# Redesigning a nanobody against a BrnT family toxin

The target is a BrnT family toxin from Hyphomicrobiales.

Target sequence: MQHKYTWDEPKRVSNIEKHGIDFQDAVEVFSDPDALSFRSSAEHNEDRYLTIGRCNGRVITVVFTWRDEAIRLISARAARKEERQRYGP

Starting nanobody, numbered sequentially along the chain: QVQLVESGGGLVQAGGSLRLSCTASGRTSNILLMAWFRQAPGKEREFLATVLWNGGDPYYMDSVKGRFTISRDKGKNTVYLQMDSLKPEDTAVYYCTALVVGYGARLYWGQGTQVTVSS

Structure prediction before any mutation:
Amino acid sequence: MQHKYTWDEPKRVSNIEKHGIDFQDAVEVFSDPDALSFRSSAEHNEDRYLTIGRCNGRVITVVFTWRDEAIRLISARAARKEERQRYGP
Amino acid sequence: QVQLVESGGGLVQAGGSLRLSCTASGRTSNILLMAWFRQAPGKEREFLATVLWNGGDPYYMDSVKGRFTISRDKGKNTVYLQMDSLKPEDTAVYYCTALVVGYGARLYWGQGTQVTVSS
């Protein structure tokens, strides 16, 4: 059984520059049994999701889409205060 | 470790309705979302709609918005697709999918159920 994660390589690079998080590491949130997931409130008619979970001891938020029969990572950043509060300790 | 079984397909006249069901079994505690796809002969698989498992929040592609309704019953581990105002171009095999997390993300597919809409 194969986990299918994809991303745009220029976006991976820019995400490291902007947020200090590599998509290759960020996928760890999907192995967090305590992760929380929601539909992202986007202004565009695009079906995006976010997952709040642990990566390297930090609580992060990964934004992704699923329509291509794979998890396509769009961004990964440190969780906001309200997101950490929802995740818990 | 999750099995999905679709039901409710069949033959229906144009303008008619069908309700598809998909029941999940196995390790269902980590389902993030469930979705419906379809595949017509000679075409690529088409995403139709999805529902978040914990919130029940649905999303629809424009091609089915207003005609199809996705819903779920967590108590029965079941997702539904209510299809109204069916057209011959809706003829396809309809597939249920589940995205499950916790040990990496895993995508599960049902066997499919045939929907045939006659004119």

Every structure and outcome here is a computed prediction, not an experimental measurement.

## Step 1: N30K + N54S

Q: The binder's N30, in the CDR1 loop, grazes target P33, while N54 in CDR2 has no stable partner. Is the binder improved by N30K + N54S?

A: It appears so: predicted binding improves, and both substitutions are kept. K30 hydrogen-bonds to the backbone of target P33, and S54 brushes target S37. Lysine's longer reach may help, though the pair shares the credit.

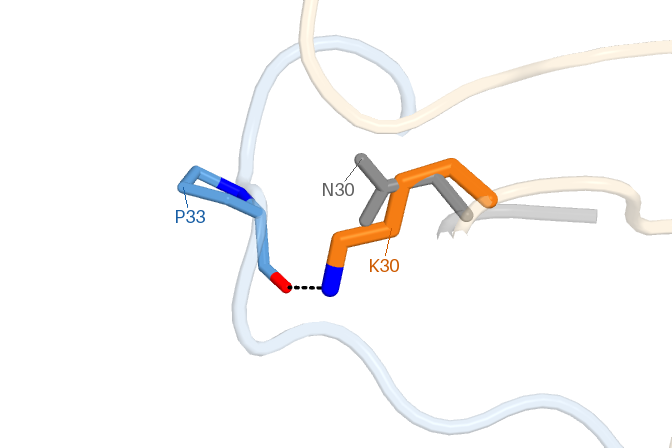
N30K beside target P33, with the old side chain gray, the new one orange and the target blue. These views use one predicted model apiece and draw its polar contacts as dashes; only those that persist from model to model count as bonds in the text.

## Step 2: L52T + P58I

Q: In CDR2, L52 rests against target F38 and Y49, and P58 just reaches target R39. Is L52T + P58I harmful or helpful to the complex?

A: Very harmful, by prediction, and the pair is dropped. The variant has no reliable modelled position on the target, so contacts cannot tell us which substitution is responsible.

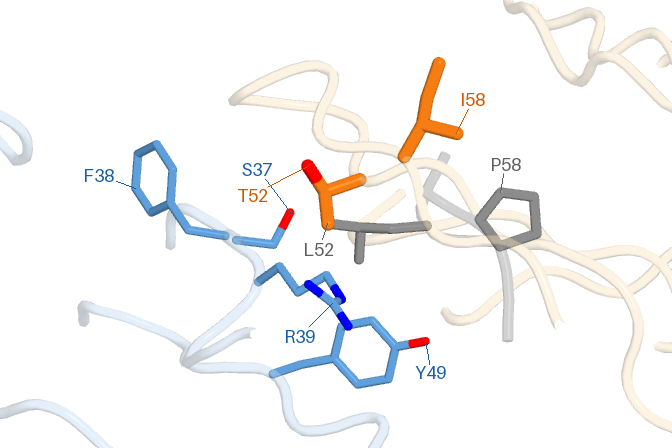
L52T + P58I with target S37, F38, R39 and Y49.

## Step 3: D57E + A105G

Q: The backbone of D57 in CDR2 hydrogen-bonds to target R39. A105 in CDR3 bonds through its backbone to target K4 and leans on target Y5. Does binding drop with D57E + A105G?

A: Yes, predicted binding drops sharply, and the best design so far stands. The modelled complex is too uncertain to reveal why.

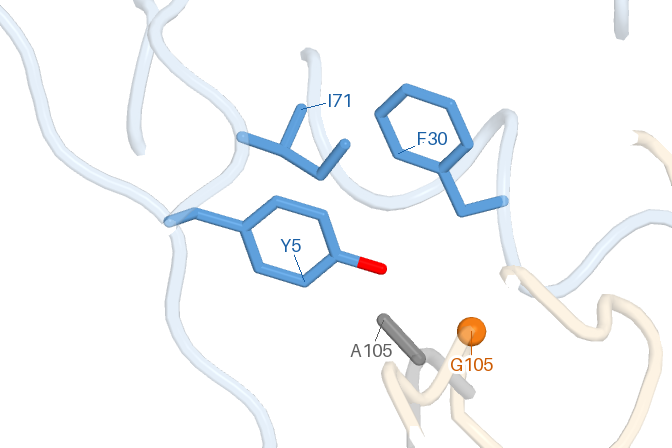
A105G with target Y5, F30 and I71.

## Step 4: L52T + A105G + R106D

Q: Binder L52 touches target F38 and Y49, and binder A105 touches target K4 and Y5. R106 in CDR3 holds a positive charge near that same positive K4. Does L52T + A105G + R106D make binding tighter, looser or the same?

A: Tighter, by prediction, and all three are kept. D106 forms a salt bridge with target K4, T52 retains both aromatic partners, and G105 only grazes K4. The binder shifts, bringing its K30 and L32 to target A35 and its L33 to target F64.

Turning repulsion into attraction is a plausible cause, although R106D is not tested alone. L52T and A105G each belonged to a losing pair, so a failed combination need not condemn its members.

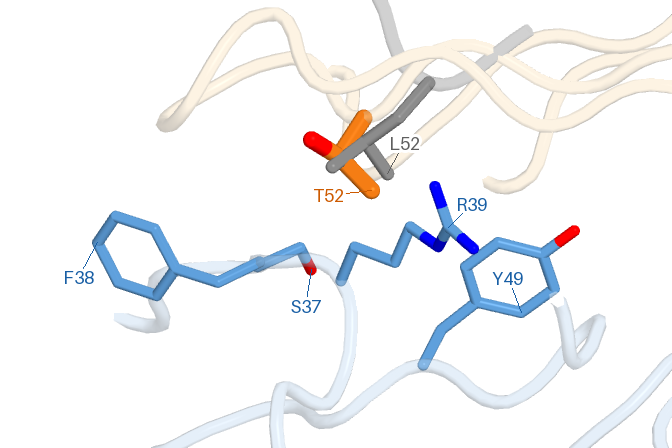
L52T with target S37, F38, R39 and Y49.

## Step 5: S29I

Q: S29 in CDR1 makes no lasting contact with the target. Is the binder improved by S29I?

A: It appears so: modelled binding improves, and I29 stays. It has no stable partner either, but binder S54 gains a backbone-to-backbone hydrogen bond with target S37. The benefit may be indirect, through how the loops settle.

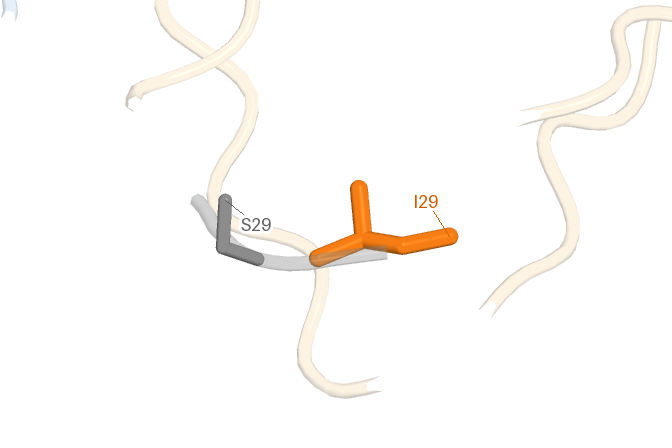
S29I, with no target residue near enough to draw.

## Step 6: P58I + V101N

Q: Binder P58 now hydrogen-bonds through its backbone to target R39, and V101 in CDR3 sits against target S31. Is P58I + V101N harmful or helpful?

A: Harmful in the prediction, so the pair is set aside. I58 keeps the R39 bond, and N101 adds hydrogen bonds to the backbone of target F30 and D32. However, binder S54 and G105 lose backbone bonds to target S37 and F30 respectively, and framework F37 leaves target E69. These losses may outweigh the local gain.

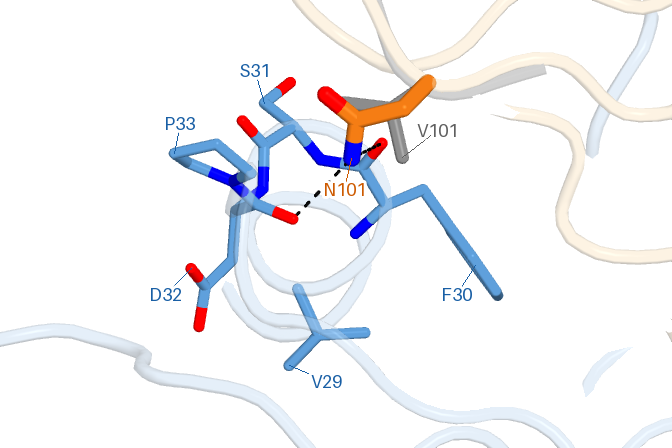
V101N with target V29 through P33.

## Step 7: G55A

Q: G55 in CDR2 makes a backbone-to-backbone hydrogen bond with S37, on a target strand. Does binding drop with G55A?

A: Yes, predicted binding drops, and glycine stays. A55 touches target F38, but binder positions 54 and 55 both lose their backbone pairing with S37. Glycine can adopt backbone angles that are costly for other residues, which probably helps this loop fit the strand.

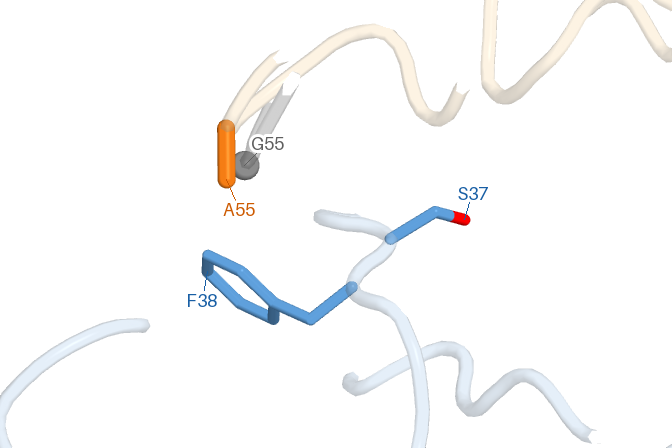
G55A with target S37 and F38.

## Step 8: G55A + P58I + V101N

Q: Binder G55 and P58 bond through their backbones to target S37 and R39 respectively, while V101 touches target S31. What is the verdict on G55A + P58I + V101N: tighter, looser or the same?

A: Looser, as modelled, and none is kept. A55 meets target F38, I58 holds target R39, and N101 bonds to the backbone of target F30, S31 and D32. Yet binder positions 54 and 55 again lose their backbone pairing with S37, which the new bonds apparently cannot replace.

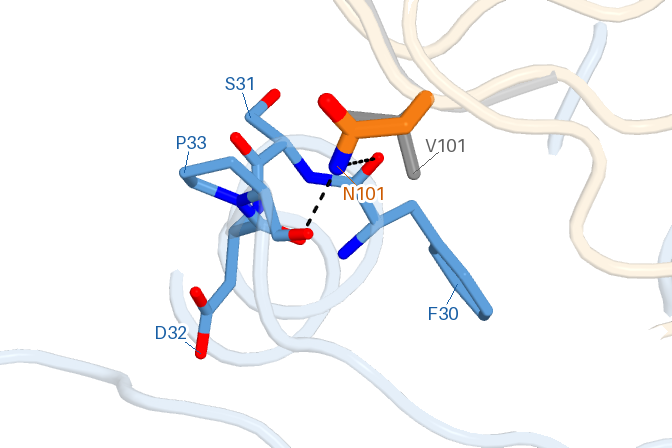
V101N with target F30, S31, D32 and P33.

## Step 9: G55A + V101N

Q: In the best design so far, G55 pairs with target S37 and V101 rests on target S31. Is the binder improved by G55A + V101N?

A: It appears not; predicted binding worsens greatly, and the pair is discarded. A55 touches target F38, and N101 bonds to the backbone of target F30 and D32. Besides the S37 pairing, binder L33 and T50 lose their contacts with target Y49, which may explain the steeper fall.

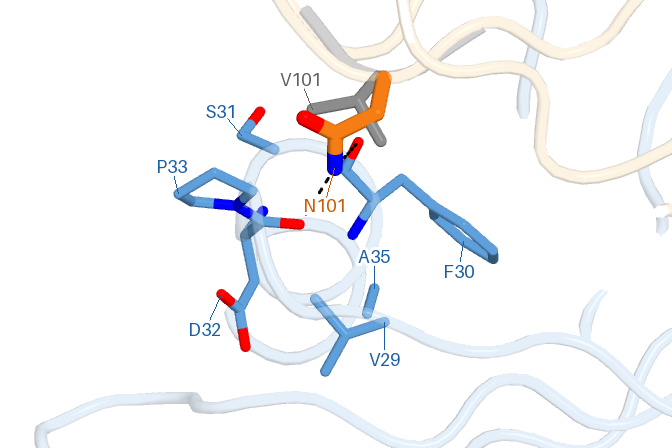
V101N with target V29 through P33, and A35.

## Step 10: P58D + L99W + V101M

Q: L99 in CDR3 nestles among target F30, F64 and I71. Binder P58 bonds to target R39, and V101 touches target S31. Is P58D + L99W + V101M harmful or helpful?

A: It is predicted to be very harmful, and nothing carries forward. D58 hardly reaches R39 despite their opposite charges. W99 contacts target K4, Y5, F30 and I71 but misses F64, while M101 meets target A35. Framework R45 and F47 lose target E69 and W66 respectively. Tryptophan may fit this hydrophobic patch poorly, but any of the three could contribute.

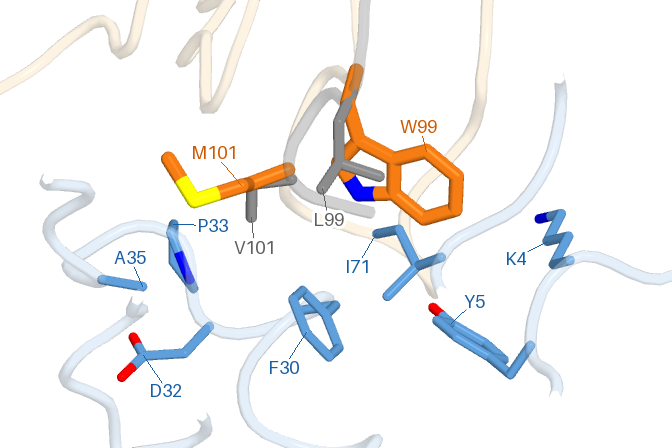
L99W + V101M with target residues including K4, Y5, F30, A35 and I71.

## Step 11: G55W + L99I + D106S

Q: Binder G55 pairs with target S37, L99 touches target F30, F64 and I71, and D106, in the current model, only skims target Y5. Does binding drop with G55W + L99I + D106S?

A: Yes, predicted binding falls steeply, and all three are dropped. No dependable arrangement of the complex emerges. Losing the flexible glycine is one suspect, given G55A, but the effects cannot be separated.

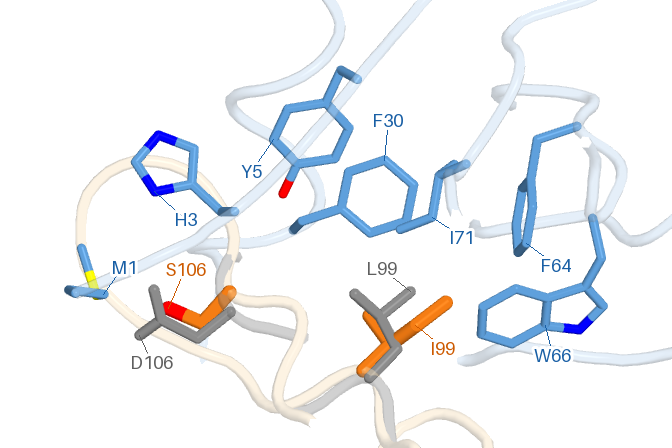
L99I + D106S with target residues including Y5, F30, F64, W66 and I71.

## Step 12: A35W + P58W

Q: The binder's A35, in CDR1, lies against target W66, and its P58 backbone bonds to target R39. Is binding tighter, looser or the same with A35W + P58W?

A: Looser, by prediction, so neither stays. W35 touches target W66 and I71, while W58 only grazes R39. Binder L33 loses W66, and framework F37 and R45 lose target E69. A large ring at position 35 may crowd out its neighbors, though the lost R39 bond could also matter.

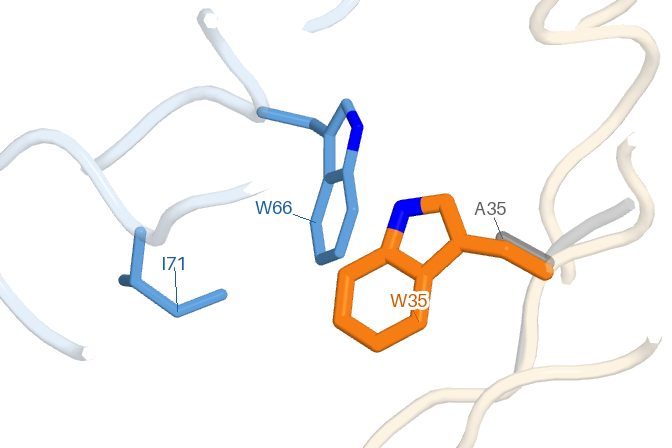
A35W with target W66 and I71.

## Step 13: A35L + S54K + Y59T

Q: Binder A35 touches target W66, and S54 fits against target L36, S37 and F38, hydrogen-bonding to S37. Y59 in CDR2 spans target R39, N45, E46, D47 and Y49. Is the binder improved by A35L + S54K + Y59T?

A: It appears not; predicted binding is far worse, and the variant is rejected. It cannot be placed reliably on the target. Enlarging two small contact residues while removing a broad aromatic surface plausibly spoils the fit.

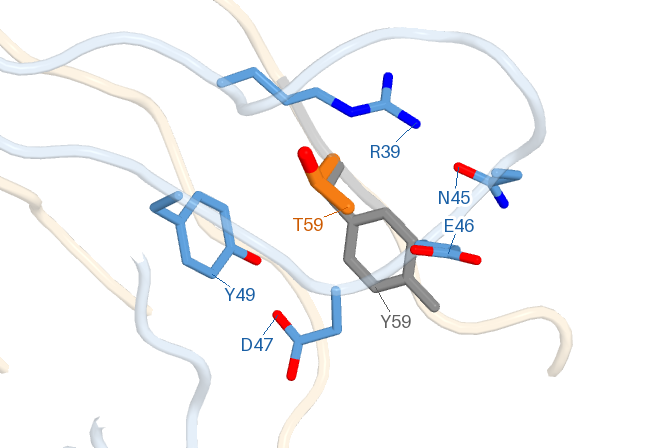
Y59T, laid onto the earlier design's pose, with target R39, N45, E46, D47 and Y49.

## Step 14: L32V + P58E

Q: L32 in CDR1 touches target F30 and A35 and bonds through its backbone to target S37. Binder P58 bonds likewise to target R39. Is L32V + P58E harmful or helpful?

A: Harmful, as computed, and both are left behind. The two backbone bonds survive, but V32 loses the packing and E58 forms no salt bridge. Binder T50 and S54 lose hydrogen bonds to target Y49 and S37, and L99 leaves target F64. Valine may be too short here, though it is not tested alone.

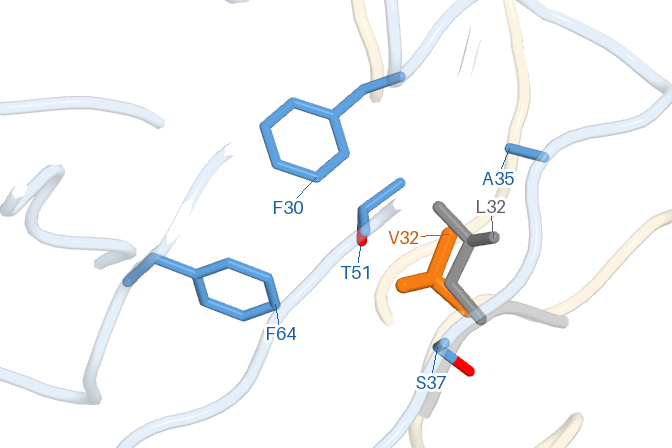
L32V with target F30, A35, S37, T51 and F64.

## Step 15: T28I + V101N

Q: T28 in CDR1 has no consistent target contact, and binder V101 rests on target S31. Does binding drop with T28I + V101N?

A: No, predicted binding climbs, and both are kept. I28 still has no partner, while N101 stays on S31 and hydrogen-bonds to its backbone. Binder I29 reaches target P33, and L99 and G105 gain contacts with target Y5, although binder G102 and G104 give up backbone bonds.

Unlike the earlier V101N combinations, this one preserves the pairing of binder S54 with target S37. That may matter, but neither substitution can claim the gain alone.

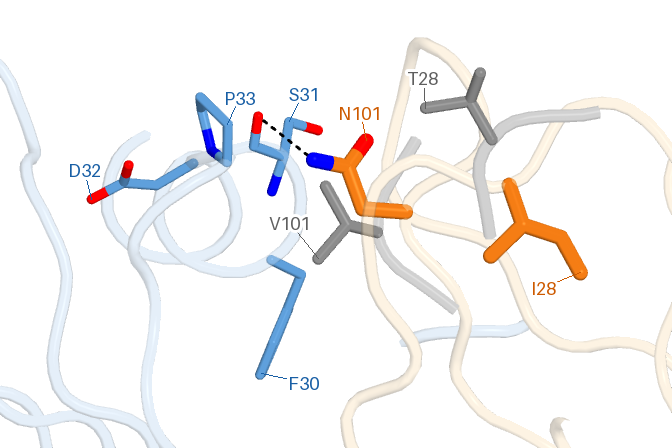
T28I + V101N with target F30, S31, D32 and P33.

## Step 16: L99M

Q: Binder L99 now sits among target Y5, F30 and I71. What is the verdict on L99M: tighter, looser or the same?

A: Much looser in the prediction, so leucine stays. M99 keeps F30 and I71 and trades Y5 for target F64. That modest exchange hardly explains so large a loss, but the patch may prefer leucine's compact branching to a flexible chain.

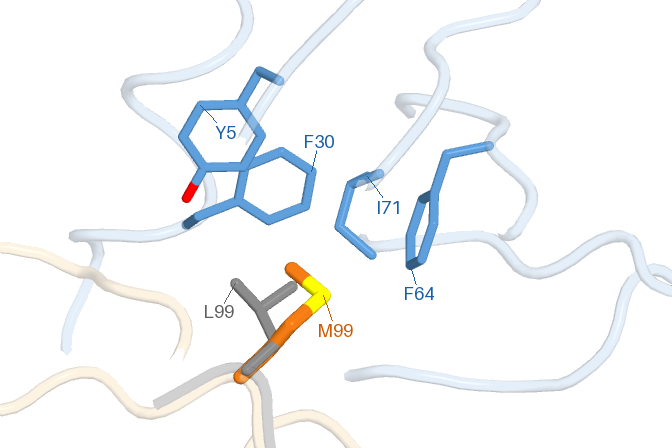
L99M with target Y5, F30, F64 and I71.

## What this target wants from a binder

The best design overall comes from step 15 and carries T28I + S29I + N30K + L52T + N54S + V101N + A105G + R106D. It is predicted to bind far better than the start, with a confidently modelled interface.

Final sequence: QVQLVESGGGLVQAGGSLRLSCTASGRIIKILLMAWFRQAPGKEREFLATVTWSGGDPYYMDSVKGRFTISRDKGKNTVYLQMDSLKPEDTAVYYCTALVNGYGGDLYWGQGTQVTVSS

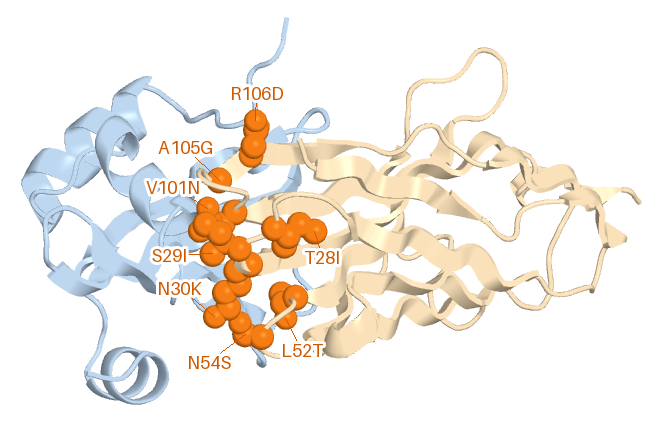
The final complex, with the target pale blue, the binder pale orange and side chains that differ from the start as orange spheres.

The predictions favor small CDR2 residues along the target strand from L36 to R39. Binder S54 and G55 pair with the backbone of target S37, and every variant modelled as losing that pairing fares worse. Nearby, binder T50 hydrogen-bonds to target Y49 and W66, and the ring of Y59 covers the target's N45 to D47 loop.

They also favor closely fitted hydrophobic side chains: binder L99 against target Y5, F30 and I71, binder L32 against F30, and binder L33, A35, F37, F47 and L107 around target W66. Among polar contacts, the favored design offers an acidic D106 to target K4, and hydrogen bonds from K30 and N101 to the target backbone, though the value of N101 depends on its company.

The clearest things to avoid, by prediction, are adding a side chain at binder G55 and reshaping L99, since even conservative single substitutions lose. Enlarging binder A35 or S54, shortening L32 or Y59, and replacing P58 also look unfavorable, though each is tested only in combination. A new contact seems worth having when the strand pairing and the packing around target Y49 and W66 survive it.